# Side-chain swaps in a nanobody designed against HypC

The target is the hydrogenase assembly protein HypC from the PVC group.

Target sequence: MCLAVPMRVCEIYDDGSAVLELDGASYKASLCLLDDVKRGDFVIVHAGFAIEKVHQKEADERIQLFRELAEIQKENNL

Starting nanobody, numbered sequentially along its chain: QVQLQESGGGLVQAGGSLRLSCAASERQSDIAVEGWFRQGPGKEREFAAAIFVDDGATYYADSVKGRFTISRDNDKNTVYLQMNSLKPDDTAVYYCAAIAAGGGDVSPGLGVKEYWGQGTQVTVSS

Structure prediction before any mutation:
């Protein structure tokens, strides 16, 4: 799947790790590959590492697309 | 314990190319990502490029996208950075890094193991 879904940065710890959130789920990732990440930023994660910051507008668009794809899969599985 | 050795730095004119190499002293099975960071004069060290060991996925800083290409030779335990269309702003010490994943119980990015080279100077003249 080529769709990379941004996650919101909720907490940042002193060791460079962070808690991220998407649709009520929490994830942990390293921020060591990015500069100047703050709470509220959106990031793309690969293999436990945040690899890109995404602006709010693009994040909203990608998250909306993710939700639409999830709706289609749910309908097909029922 | 892995040691990283960079090579390939030097002086080059703007618009030119260089290829950096980063040789690892031994193979480490817990390394998840290898990459290049750089520190320009009076600046903080910044990310430039990364390659993930398991799937070969690559990621670049915006400032180098389209000009730099990271690659890896598994047989030689060597990571390369091809730098094209160099600009004076690319002048920096380039550091190779290898970063361990938290296999099993340890999450990536907790600073469990980061291996760094000594750096190689790249100077781009106008």
């Amino acid at each position: 799947m080529c769709l990379a879904v941004p996650m919101r940065v909720c907490e940042i710890y002193d060791d460079g790790s962070a808690v991220l959130e998407l649709d009520g789920a929490s994830y942990k990732a390293s921020l060591c590959l990015l500069d100047d990440v703050k709470r509220g930023d959106f990031v793309i994660v690969h293999a436990g590492f945040a690899i890109e910051k995404v602006h709010q507008k693009e994040a909203d668009e990608r998250i909306q697309l993710f939700r639409e794809l999830a709706e289609i899969q749910k309908e097909n599985n029922l | 314990q892995v040691q990283l050795q960079e090579s390939g730095g030097g002086l080059v004119q703007a618009g030119g190319s260089l290829r950096l190499s980063c040789a690892a002293s031994e193979r480490q099975s817990d390394i998840a990502v290898e990459g290049w960071f750089r520190q320009g004069p009076g600046k903080e060290r910044e990310f430039a490029a990364a390659i993930f060991v398991d799937d070969g996925a690559t990621y670049y800083a915006d400032s180098v996208k389209g000009r730099f290409t990271i690659s890896r030779d598994n047989d030689k335990n060597t990571v390369y950075l091809q730098m094209n269309s160099l600009k004076p702003d690319d002048t920096a010490v380039y550091y190779c890094a290898a970063i361990a994943a938290g296999g099993g119980d340890v999450s990536p990015g907790l600073g469990v193991k980061e291996y760094w080279g000594q750096g190689t100077q790249v100077t781009v003249s106008s």

Every structure and binding outcome described here is computed rather than measured.

## V106G

Is the nanobody expected to keep, gain or lose binding with V106G in CDR3? It is predicted to keep about the same binding, so the starting design remains the current lead. The swap removes a branched, hydrophobic side chain, but neither version can be placed reliably on the target, so there are no contacts to compare.

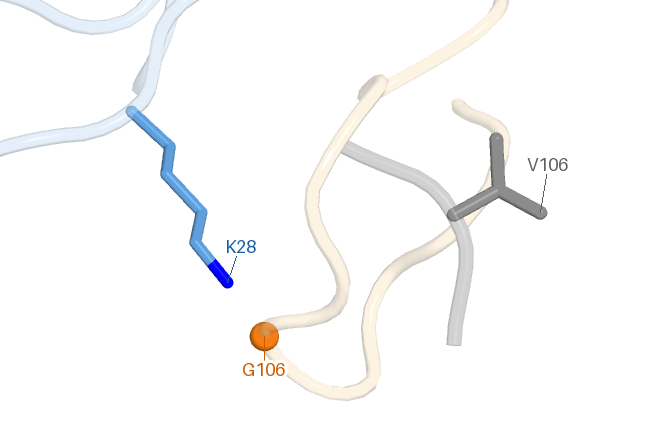
V106G is shown near target Lys28, with the old binder laid onto the new pose; close-ups show old side chains in gray, new ones in orange and target residues in blue. Only one of the repeated predictions is pictured each time, with dashes for its possible hydrogen bonds; the description keeps to bonds found in a majority of the models.

## P108I

Could P108I cost the binder some of its grip? No, the predicted grip stays much as before, and the swap is dropped. Isoleucine lifts proline's constraint on the CDR3 backbone while keeping the position nonpolar, yet the binding arrangement remains uncertain.

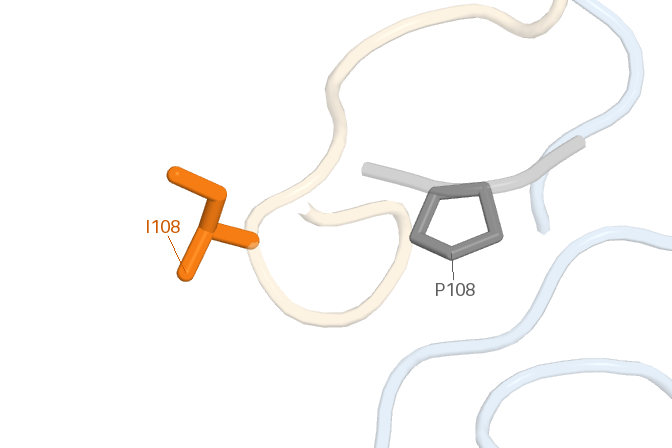
P108I is shown with no target residue close enough to draw.

## F52L

Does F52L strengthen, weaken or preserve binding? It weakens it, by this prediction, so binder Phe52 stays. Leucine replaces a flat aromatic ring in CDR2 with a smaller, branched group. The ring may matter, although neither design has a dependable pose to show why.

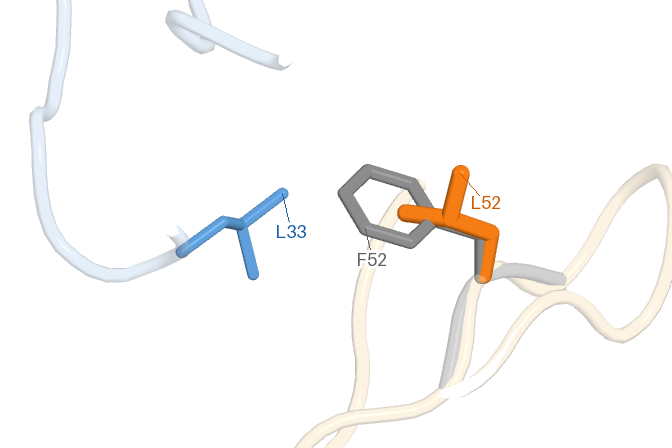
F52L is shown near target Leu33, with the old binder laid onto the new pose.

## Q28N

Is Q28N affinity-enhancing, affinity-reducing or neutral? It is predicted to be neutral and is not kept. This CDR1 swap shortens the side chain while retaining its amide, and the binder's placement is unresolved either way.

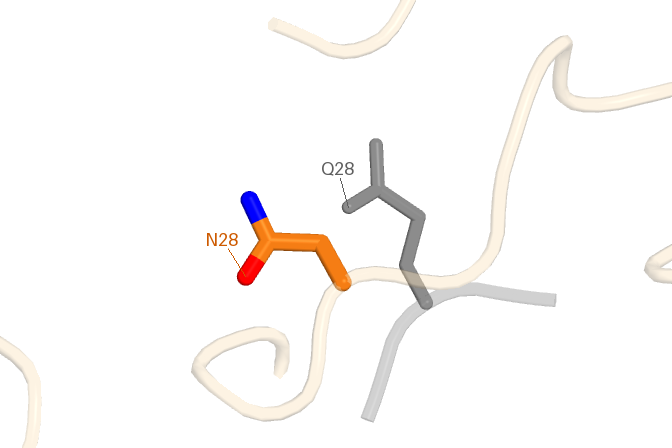
Q28N is shown with no target residue within drawing distance.

## F52H

Does F52H favour binding or disfavour it? It disfavours predicted binding, and the current lead stands. Histidine keeps an aromatic ring in CDR2, but a smaller and more polar one. No trustworthy contacts are available, though the result suggests that aromatic character alone is not enough.

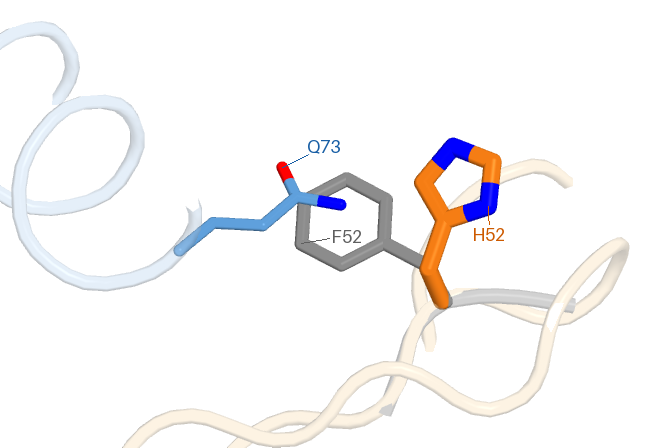
F52H is shown near target Gln73, with the old binder overlaid on the new pose.

## F52I

Is F52I favourable or unfavourable for binding? It is computed to be unfavourable and is discarded. Isoleucine keeps this CDR2 position hydrophobic, and the pose is again uncertain. Taken with leucine and histidine, it suggests that phenylalanine's size, flatness and nonpolar surface matter together.

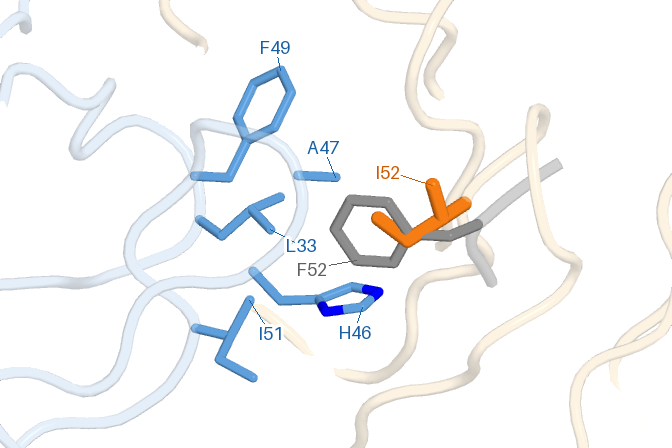
F52I is shown with target Leu33, His46, Ala47, Phe49 and Ile51.

## A100G

Should the A100G design keep, gain or lose binding? It is expected to keep roughly the same binding, and binder Ala100 stays. Removing a methyl group may make CDR3 more flexible, but neither design settles convincingly on the target.

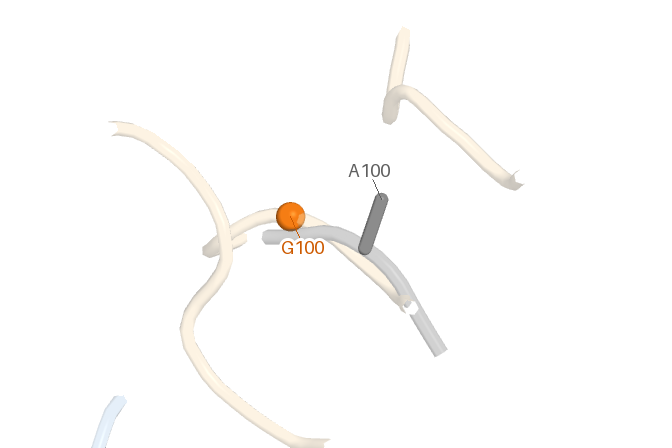
A100G is shown with no target residue near enough to include.

## D30N

Could D30N loosen the binder's hold? No, the modelled hold is about the same, and the swap is left behind. It removes a negative charge from CDR1. Binder Asp30 cannot be placed with confidence, and Asn30 makes no consistent target contact, which fits the lack of an effect.

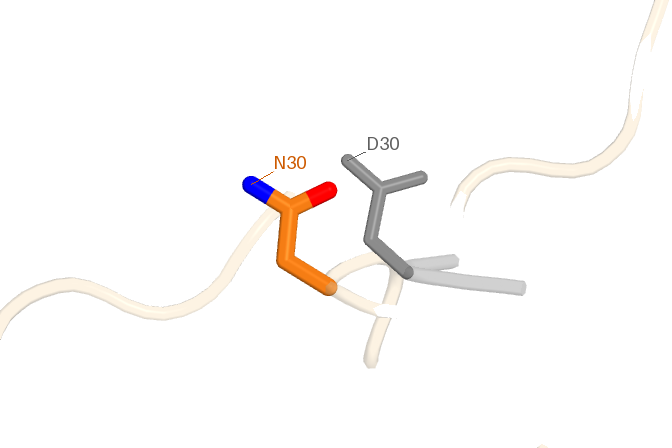
D30N is shown with no target residue close enough to draw.

## Y59P

Is Y59P likely to strengthen, weaken or preserve binding? It preserves it, by the computed estimate, and the current lead is unchanged. Proline removes both a large aromatic side chain and a backbone hydrogen-bond donor from CDR2. The pose is unsettled before and after, so contacts offer no explanation.

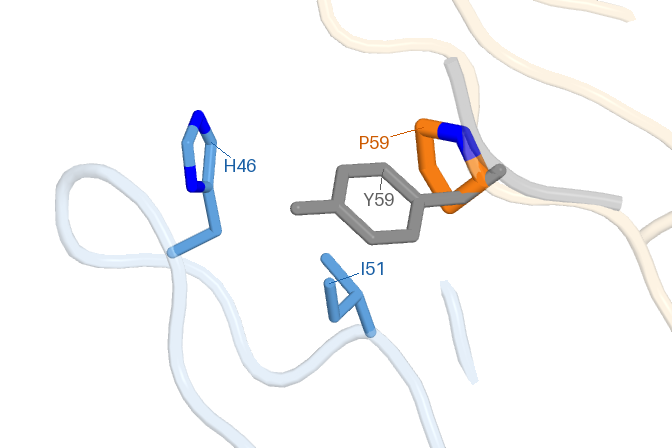
Y59P is shown with target His46 and Ile51.

## Y59T

Does Y59T enhance affinity, reduce it or leave it alone? It enhances predicted affinity, and this design becomes the current lead. With Tyr59 in CDR2 the binder has no reliable pose, whereas Thr59 hydrogen-bonds to the backbone of target Ile51 and rests against that residue.

Threonine offers a hydroxyl and a methyl group close to the main chain, a good match for a target strand with polar backbone atoms beside a hydrophobic side chain. Since proline brings no gain, the benefit probably involves more than removing tyrosine's bulk.

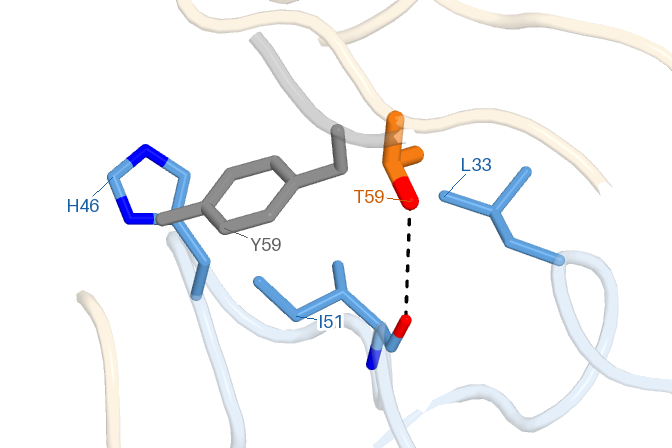
Y59T is shown with target Leu33, His46 and Ile51.

## G109P

Does G109P favour or disfavour binding? Neither, the prediction suggests, so the current lead still carries only Y59T. Binder Gly109 in CDR3 just grazes target Ser17 and Lys28, while Pro109 has no lasting contact. Such light touches apparently contribute little.

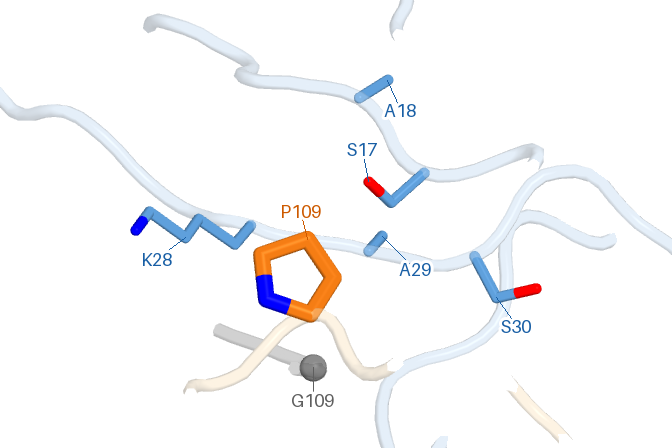
G109P is shown with target Ser17, Ala18, Lys28, Ala29 and Ser30.

## F52L alongside Thr59

Is F52L favourable or unfavourable now that the binder carries Thr59? It is predicted to be strongly unfavourable and is rejected. In the current lead, binder Phe52 nestles against target Leu33, His46, Ala47, Phe49 and Ile51. With leucine, the binder no longer has a well-defined placement.

The broad ring probably covers this largely hydrophobic patch in a way that leucine cannot. That reading also fits the earlier losses with smaller isoleucine and more polar histidine.

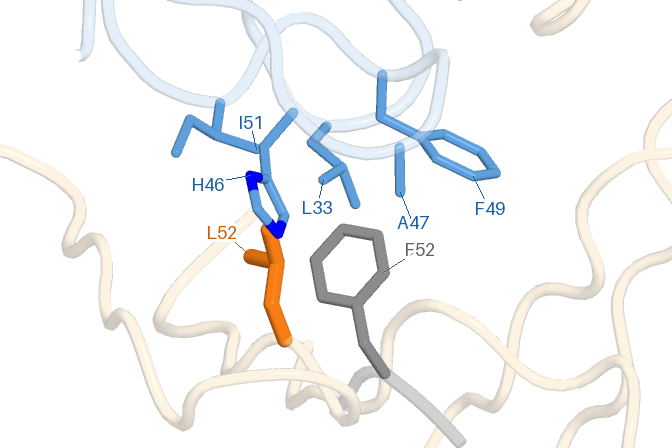
F52L is shown with target Leu33, His46, Ala47, Phe49 and Ile51.

## T59S

Is the T59S design expected to keep, gain or lose binding? It is expected to lose binding, so binder Thr59 stays. Serine, like threonine, hydrogen-bonds to the backbone of target Ile51 and lies against it, so the contacts alone do not explain the loss. Threonine's extra methyl group may improve the fit or help orient the hydroxyl.

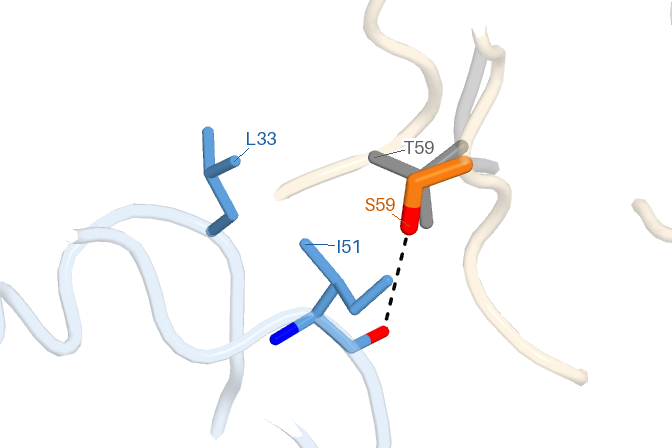
T59S is shown with target Leu33 and Ile51.

## D55S

Could D55S cost the binder some of its grip? Yes, the predicted grip loosens greatly, and the swap is dropped. Binder Asp55 in CDR2 hydrogen-bonds to target His46, while the serine design lacks a dependable pose. Serine can form hydrogen bonds too, but it is shorter and uncharged, so the carboxylate's reach or charge probably matters.

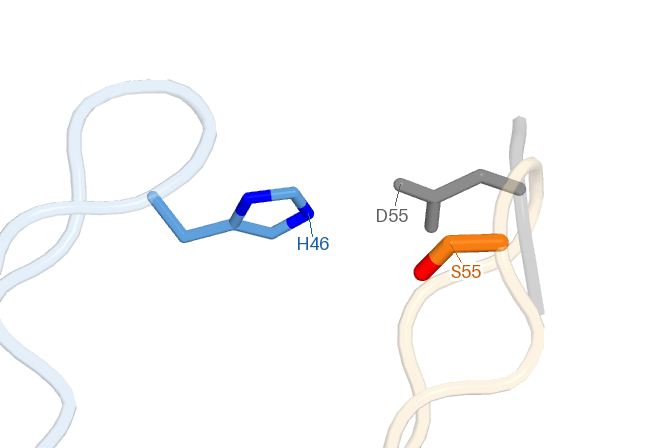
D55S is shown with target His46.

## A101K

Does A101K strengthen, weaken or preserve binding? It strengthens it, by this prediction, and joins Y59T in the current lead. Binder Ala101 in CDR3 makes no consistent contact, whereas Lys101 hydrogen-bonds to the backbone of target Ala47 and lies against target Phe49.

Both parts of lysine seem useful here. Its terminal amino group can donate a hydrogen bond to a backbone carbonyl, and its hydrocarbon stem can cover nonpolar surface beyond alanine's reach.

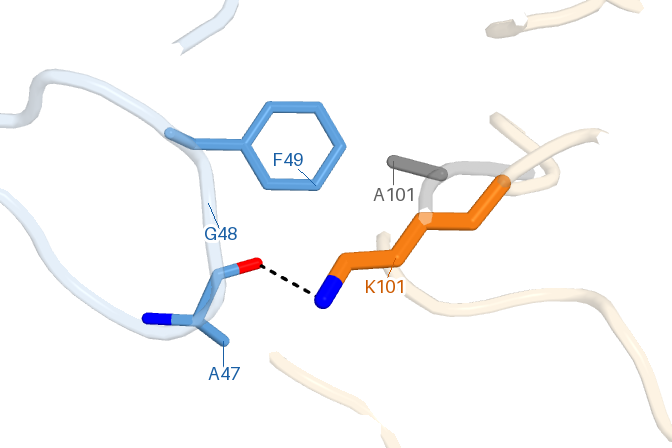
A101K is shown with target Ala47, Gly48 and Phe49.

## I99G

Is I99G affinity-enhancing, affinity-reducing or neutral? It sharply reduces predicted affinity, so binder Ile99 is retained. This CDR3 residue sits against target Cys32 and Phe49, and with glycine the binder's placement becomes uncertain. Removing the side chain probably leaves a gap in the hydrophobic interface and may also slacken the loop.

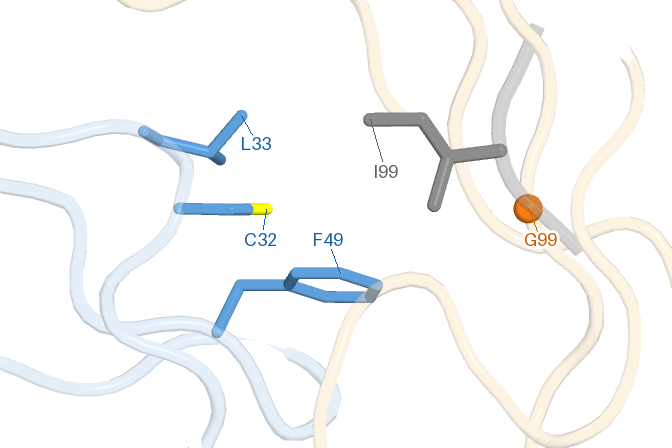
I99G is shown with target Cys32, Leu33 and Phe49.

## E114M

Does E114M favour binding or disfavour it? It favours predicted binding and is carried forward with Y59T and A101K. Binder Glu114 in CDR3 only brushes target Cys32, while Met114 packs against it. A flexible, nonpolar side chain plausibly suits cysteine better than a carboxylate, which is costly to withdraw from water.

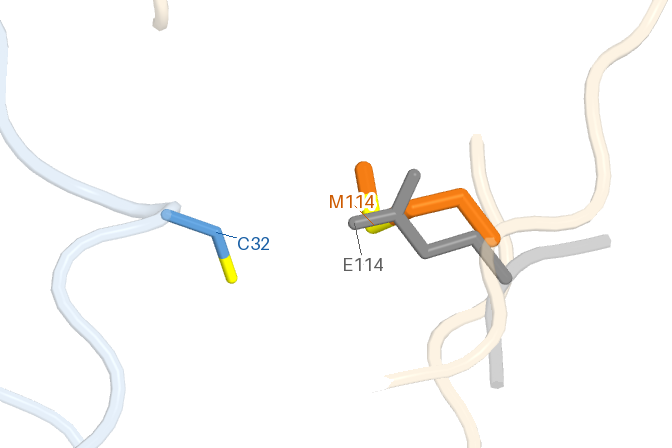
E114M is shown with target Cys32.

## G111R

Is G111R favourable or unfavourable for binding? It is computed to be favourable and enters the current lead. Binder Gly111 in CDR3 hydrogen-bonds through its backbone to target Asp15. Arg111 loses that bond and only skims target Asp15 and Ser17, with no salt bridge evident despite the opposite charges.

New contacts appear elsewhere in the loop. The backbone of binder Ser107 hydrogen-bonds to target Lys28, while binder Leu110 packs against that lysine and forms a backbone-to-backbone hydrogen bond with target Ala29. The gain may therefore be indirect, with CDR3 settling more closely along the target strand.

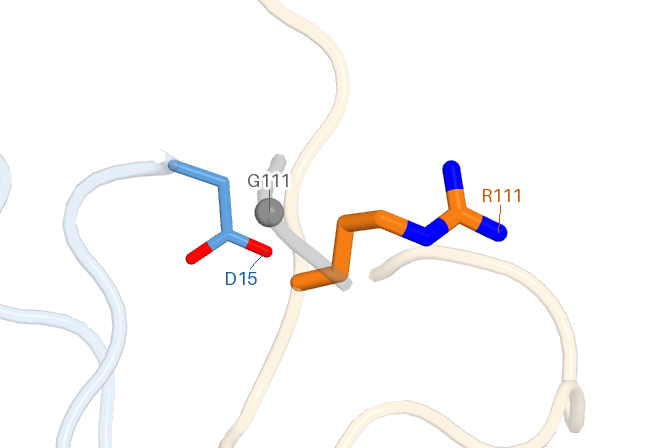
G111R is shown with target Asp15.

## Y59T, A101K, G111R and E114M together

The best design overall carries these four swaps. It is predicted to bind far better than the starting nanobody, and its interface is modelled with confidence.

Final sequence: QVQLQESGGGLVQAGGSLRLSCAASERQSDIAVEGWFRQGPGKEREFAAAIFVDDGATTYADSVKGRFTISRDNDKNTVYLQMNSLKPDDTAVYYCAAIAKGGGDVSPGLRVKMYWGQGTQVTVSS

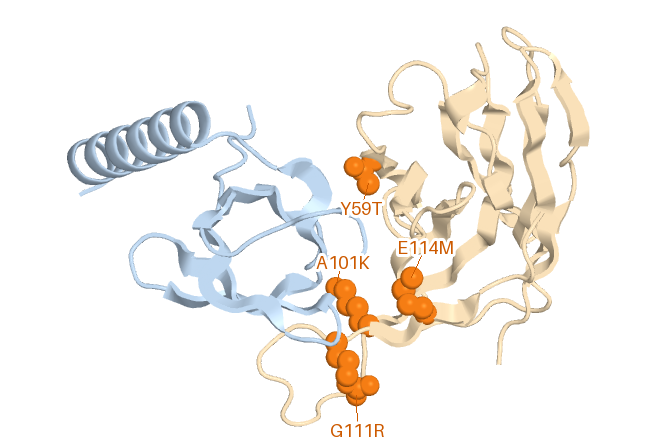
The final complex is shown with the target in pale blue, the binder in pale orange and the side chains that differ from the start as orange spheres.

## What HypC wants from a binder

The predictions favour hydrophobic cover over the target surface around Cys32, Leu33, Phe49 and Ile51. On the binder, that means the broad ring of Phe52, the branched bulk of Ile99 and the nonpolar reach of Met114. Binder Ala32, Val33, Phe47, Ala50 and Val112 also meet this surface, although no swap tests them.

They also favour well-placed polar groups: binder Thr59 for the backbone of target Ile51, binder Asp55 for target His46, and the long binder Lys101 for the backbone of target Ala47. Binder Arg111 is preferred to glycine, perhaps because it helps the neighbouring loop residues meet target Lys28 and Ala29.

The swaps to avoid, by these predictions, are leucine, isoleucine or histidine at binder position 52, serine at 55 or 59, and glycine at 99. At these positions a side chain appears to need the right size and shape as well as the right polarity.